Scientist: The target is a bacterial PTS EIIA type-2 domain-containing protein.

Target sequence: MTRISDYIKLAFIKTDSQSKSKKKIIEEMVKMLEDAKEVSKKKSLEVYKALLRRESMGSTGIGQGVALPHVKISIIKKTRLLFANSASGIEFNSLDGEPVNIVFLLVGPDTSGAEYIKILSTLAQNLNDPYFRRSLAAARKKKEVLDVIRKKEKS

Starting nanobody sequence: EVQLLESGGGEVQPGGSLRLSCAASGFTLGDYEISWYRQAPGKQREWVSVIYFGVLISYAESVKGRFTISRDNAKNTLYLQMSSLRAEDTAVYYCTSIVEDPRDPSREKLYWGQGTLVTVKP

Predicted complex (target, then binder):
């Protein structure tokens, strides 16, 4: 059984981000990986560029205030899930033309195949619940974000 | 070989209904995002709907309440049920997906079907 909470920890959570654009929020979240020592400073630019290249193929701002940027890249050693929210909203070039309030960013090694897909599909299933989306958007503390995720996994 | 093949287009009167199909091969449909786009004559391509990893669904404002995206995993097929059709819905409809390149799983590639024409008579 795939649990989202196994892939995210407090260092991977940002509440009340002030980033206003797709480039800024992705840059901020890659910096969180770098600060957590998941990627070196030298290689963090490559991770950032890979995420933007994926976004250029089709926005992961899929509507309802949610974006799911993701990439596989050999630089990343373990699959990691990051979260950020923004009360004021992020211009993410979403499919529905609306700002994004919730960003889950997934990075994994190029060998993570089925695990990577299962995390994305599990996350998408949970995000189909508007109460889950609203609870994540309203969270003000990092621990609160984890509690919302763990409560959803129990239901 | 990743392929997407649309069918089900045709002529219909205003207020009518059609169901489009998109048969996917070379990948498991429920494991990826799949979208419907449309392009009217002389217009830019326009997003219609997405089903993200088989479960998370979103619609363009212009089609909400009239169009329903769905899938049949056993047939590896995506559907777009269109109702209350209007003249402005006339377009070639495409399904698209971003799928891992089977030769290099660290890379993704955008795939398009050939399209199916929907004509709503004025």

Every structure here is computed, and every effect reflects a prediction model's score for the interface, not a measurement.

The binder's I98 rests against target R54 and M57. What does I98V do?

Colleague: The score is essentially unchanged, so the parent sequence keeps I98. Valine reaches the same two residues, suggesting that isoleucine's extra carbon adds little.

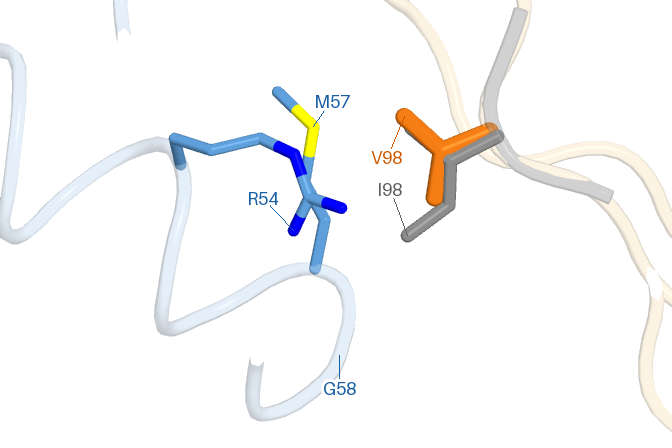
I98V beside target R54, M57 and G58, with the old side chain gray, the new one orange and target residues blue. Dashes in these pictures mark polar contacts in a single prediction; the text counts only contacts that most of the models share.

Scientist: What about V55T/S58H? V55 touches target A124 and Q125, and S58 hydrogen-bonds to the backbone of target I62.

Colleague: That is a predicted loss, and neither mutation is kept. T55 forms backbone-mediated hydrogen bonds with target Q125 and N128 but leaves A124. H58 meets target G63 and lacks serine's bond. Either change could be responsible.

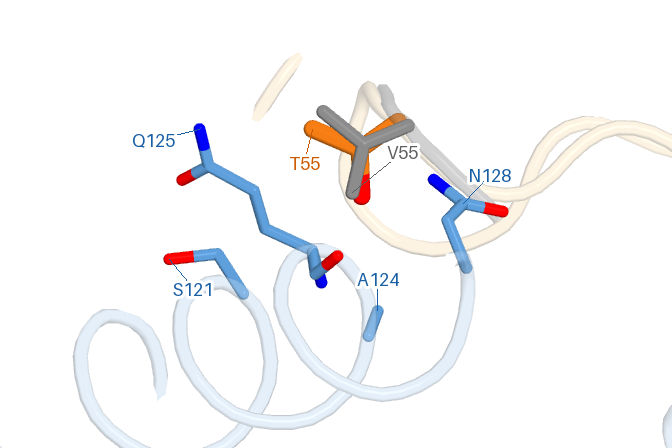
V55T with target S121, A124, Q125 and N128.

Scientist: In CDR3, the backbone of P105 hydrogen-bonds to target K72. How does P105I fare?

Colleague: It scores about level, and proline stays. Isoleucine makes the same bond, probably because a backbone contact asks little of the side chain.

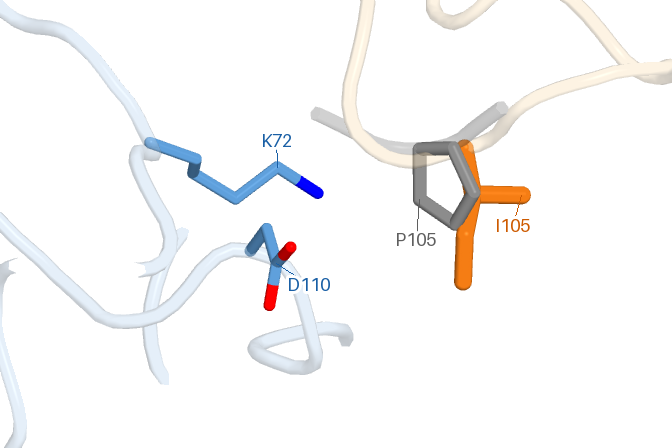
P105I near target K72 and D110.

Scientist: Y52 in CDR2 lies against target I62 and L68 and hydrogen-bonds to H70. What happens with Y52F?

Colleague: The design is superior by the score and becomes the parent sequence. F52 keeps both nonpolar contacts and gives up the hydrogen bond. In this greasy spot, burying a hydroxyl may cost more than its bond repays.

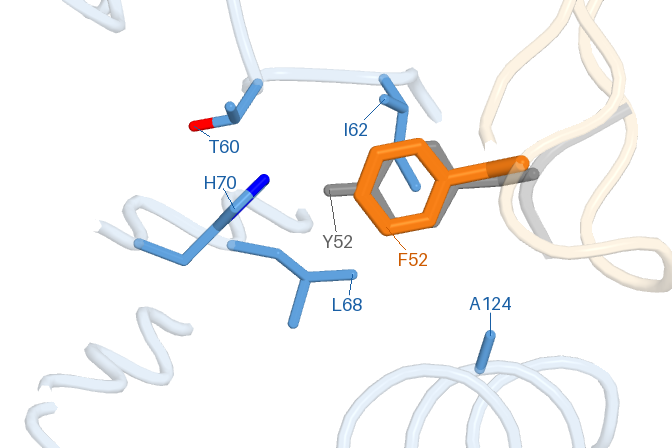
Y52F among target T60, I62, L68, H70 and A124.

Scientist: Its neighbor F53 contacts L120 and S121 on a target helix. And F53Q?

Colleague: A predicted gain, which is carried forward. Q53 retains those contacts, reaches target A124 and hydrogen-bonds to S121. Binder F52 also gains target A124, and framework W47 gains target D96. The new bond and broader packing may both help.

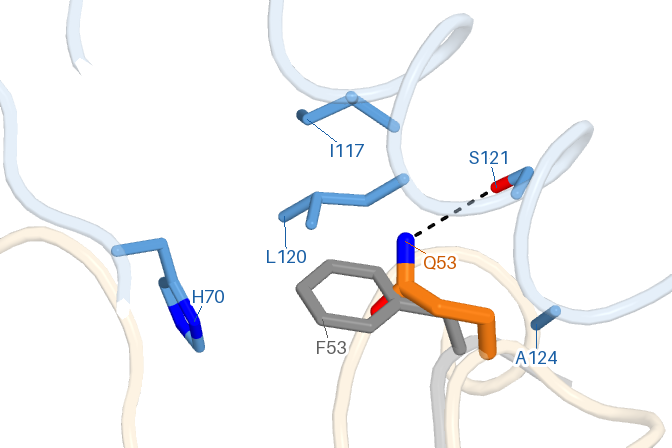
F53Q beside target I117, L120, S121 and A124.

Scientist: What does E33Q/Q53M do? It replaces that glutamine on the target helix, along with E33 in CDR1, which forms a salt bridge with target R54.

Colleague: This design is more likely to bind, by the model, and is the new parent sequence. Q33 hydrogen-bonds to target R54 and the S59 backbone. M53 loses the hydrogen bond but spans target I117, L120, S121 and A124. Binder V50 and L110 pick up target I62 and M57 respectively, while binder Y32 leaves target I117. A flexible methionine may suit the helix, and an amide can donate a bond that glutamate cannot, but neither mutation can be credited alone.

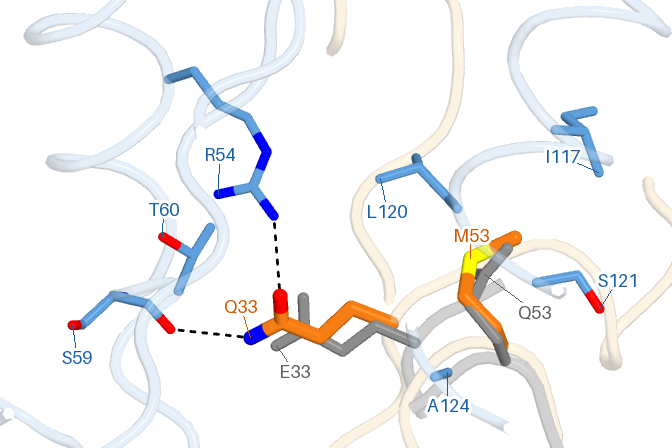
E33Q/Q53M with target R54, S59, I117, L120, S121 and A124.

Scientist: How about I57T/E100G? The binder's I57 backbone bonds to target Q64, and its E100 forms a salt bridge with target K72.

Colleague: It is inferior by the score and is set aside. T57 preserves the backbone bond, whereas G100 has no lasting contact. The missing charge pair or a floppier CDR3 could explain it, though T57 may contribute.

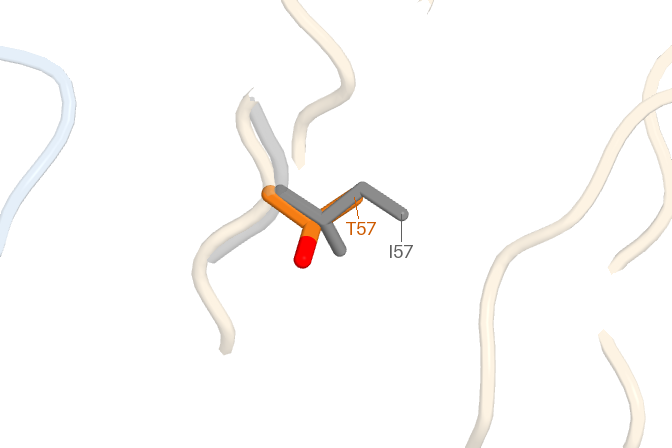
I57T, with no target residue near enough to draw.

Scientist: Q33 bonds to target R54 and S59, while binder K109 only grazes target M57. What comes of Q33H/K109F?

Colleague: A large predicted loss, so the parent sequence stands. H33 keeps the S59 bond and touches target G58, but the R54 bond goes, as do some contacts of binder V50, M53 and I98. F109 still only grazes M57. A rigid ring may fit poorly at 33, although this pair doesn't isolate it.

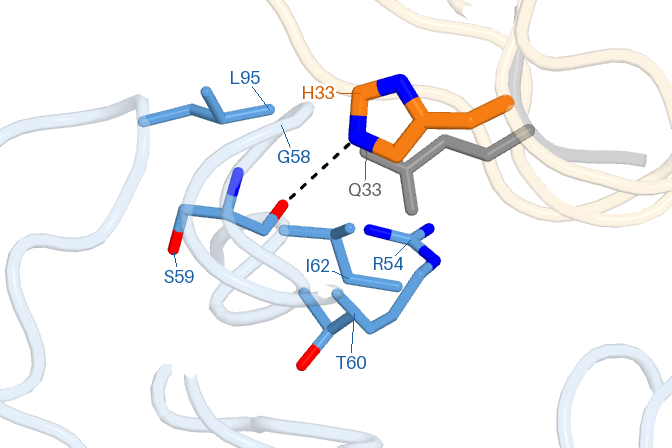
Q33H near target R54, G58, S59 and I62.

Scientist: F52 now sits against target I62, L68, H70 and A124. What is the effect of F52S?

Colleague: The design is far less likely to bind, by the model, and is dropped. Serine reaches only I62, and binder Q33, V50 and M53 each lose a contact. The ring seems to fill this space and help seat its neighbors.

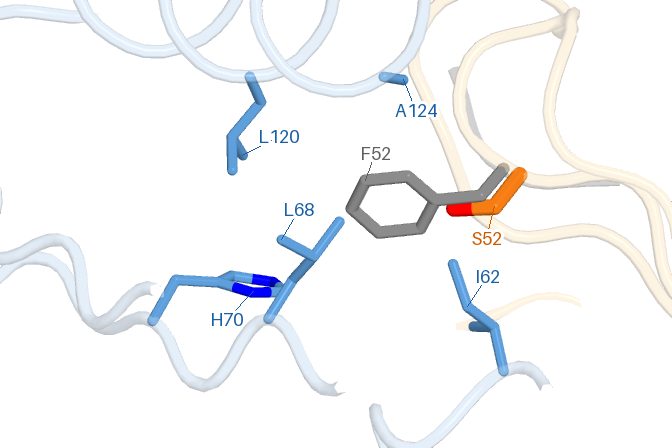
F52S with target I62, L68, H70 and A124.

Scientist: And V55G, where valine leans on target A124 and Q125?

Colleague: Far inferior by the score, so valine remains. Glycine merely brushes target N128, and binder M53 loses target I117 and A124. Removing the side chain probably costs packing and loosens CDR2.

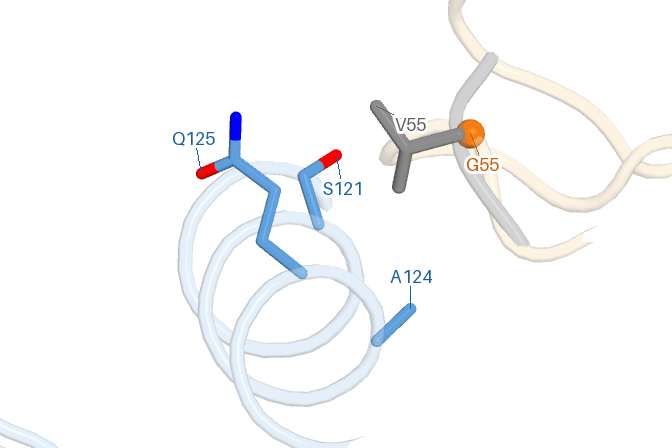
V55G beside target S121, A124 and Q125.

Scientist: L110 in CDR3 touches target M57. What does L110R give?

Colleague: No appreciable predicted change, and leucine stays. Arginine hydrogen-bonds to the backbone of M57 instead, perhaps trading one modest contact for another.

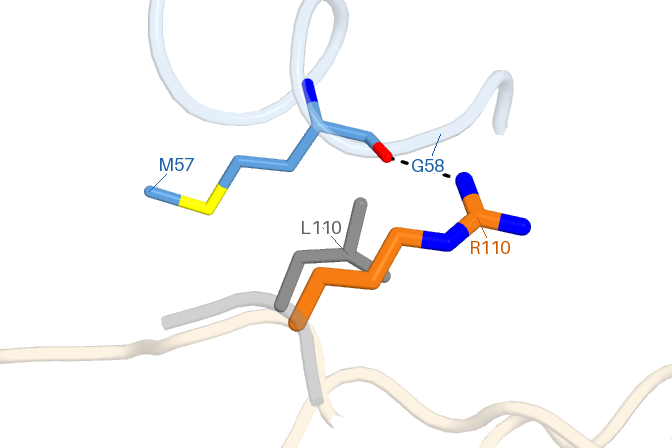
L110R near target M57 and G58.

Scientist: S58 has that hydrogen bond to the target's I62 backbone. How does S58F compare?

Colleague: It is less likely to bind, by the model, and isn't kept. The ring lies along target I62, G63 and Q64 but cannot replace the bond. As the H58 design also hints, this loop seems to prefer a small hydroxyl to a ring.

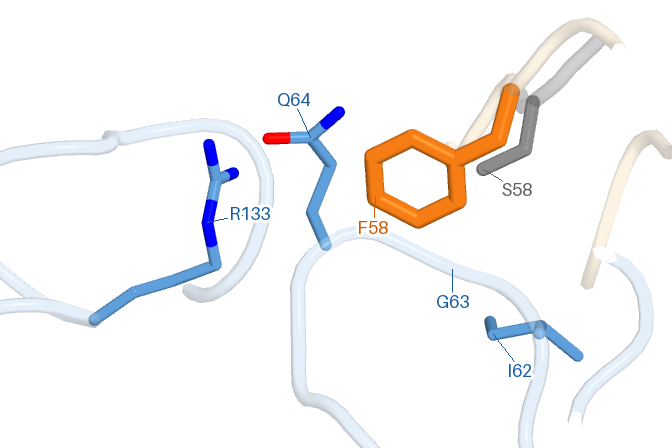
S58F alongside target I62, G63 and Q64.

Scientist: What about Q33L, replacing the amide that bonds to target R54 and S59?

Colleague: The predicted loss is large, and glutamine stays. Leucine only skims target R54, G58, S59 and I62. It is similar in size but makes neither bond, so polarity likely matters here.

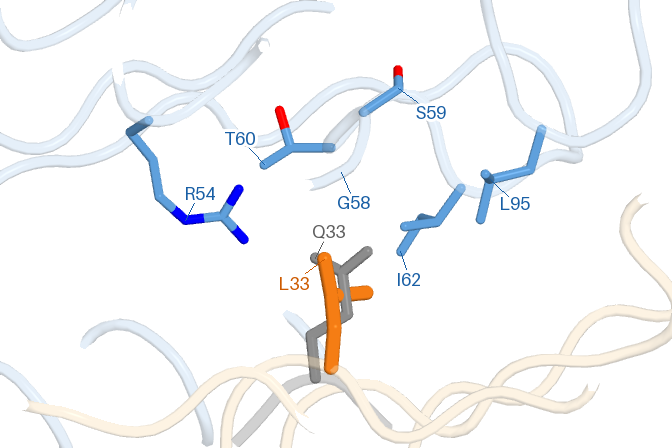
Q33L among target R54, G58, S59 and I62.

Scientist: Returning to the ring against target I62, L68, H70 and A124, what does F52R do?

Colleague: It is far inferior by the score, so F52 is retained. The model cannot place this binder reliably, leaving no contacts to interpret. A charge would plausibly be costly to bury in that largely nonpolar patch.

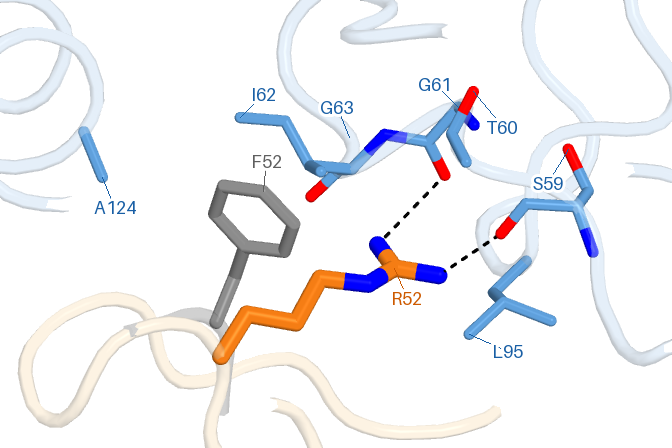
F52R with target S59, T60, I62, L95 and A124.

Scientist: In CDR3, S106 touches target D110, while E108 forms a salt bridge with target R54 and contacts M57. How does S106K/E108D fare?

Colleague: About even by the score, and the parent sequence is unchanged. K106 makes a backbone hydrogen bond to target R53. D108 keeps M57 but loses its salt bridge, as does binder E100. New contacts, including binder Y32 and F52 against target L120, may compensate.

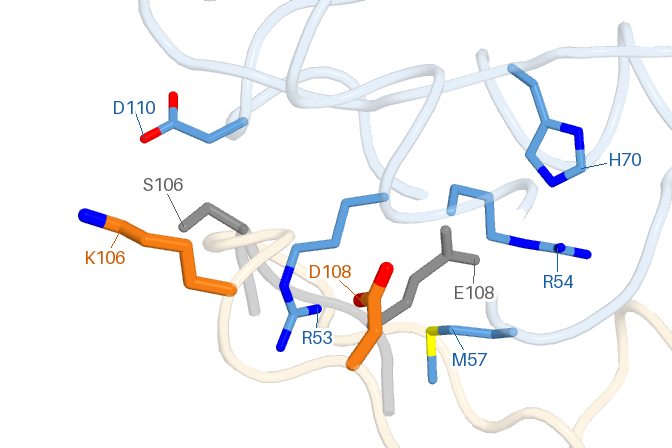
S106K/E108D near target R53, R54, M57 and D110.

Scientist: M53 spans target I117, L120, S121 and A124. What about M53Y?

Colleague: It is about as likely to bind, by the model, so methionine stays. Tyrosine keeps all those contacts except A124. The helix apparently accommodates a ring as well as a flexible chain.

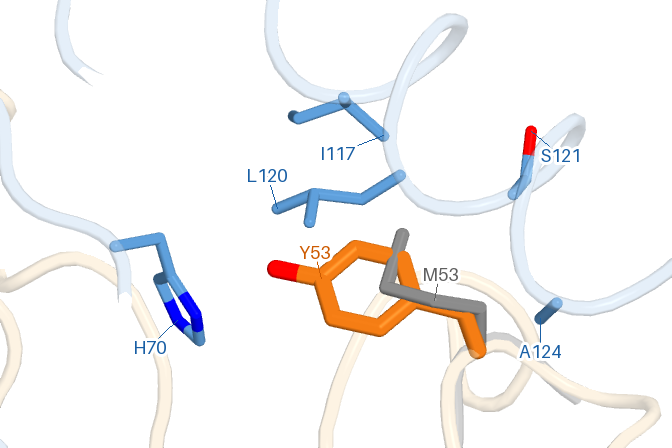
M53Y beside target I117, L120, S121 and A124.

Scientist: Which design ranks highest overall?

Colleague: The one carrying E33Q/Y52F/F53M, a large predicted gain over the start.

Its sequence: EVQLLESGGGEVQPGGSLRLSCAASGFTLGDYQISWYRQAPGKQREWVSVIFMGVLISYAESVKGRFTISRDNAKNTLYLQMSSLRAEDTAVYYCTSIVEDPRDPSREKLYWGQGTLVTVKP

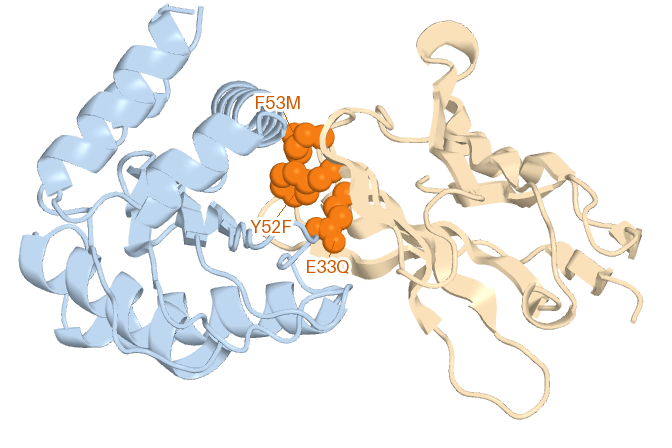
The whole complex, with the target pale blue, the binder pale orange and the E33Q/Y52F/F53M side chains as orange spheres.

Scientist: So what does this target want from a binder?

Colleague: The predictions favor a nonpolar CDR2 face over target I62, L68 and the helix from I117 to N128. That means phenylalanine at binder position 52, valine at 55, and a side chain such as methionine or tyrosine at 53. Binder L56, W47 and V50 also pack against the target, though they are never varied.

Beside that face, they favor well-placed hydrogen bonds: glutamine at 33 for target R54 and S59, and serine at 58 for the target's I62 backbone. CDR3 looks more forgiving, tolerating the mutations at 98, 105, 106, 108 and 110. Its E100 may be worth keeping, although one design loses that salt bridge without a net penalty.

By the model, the things to avoid are serine or arginine at 52, glycine at 55, leucine and possibly histidine at 33, and bulky rings at 58.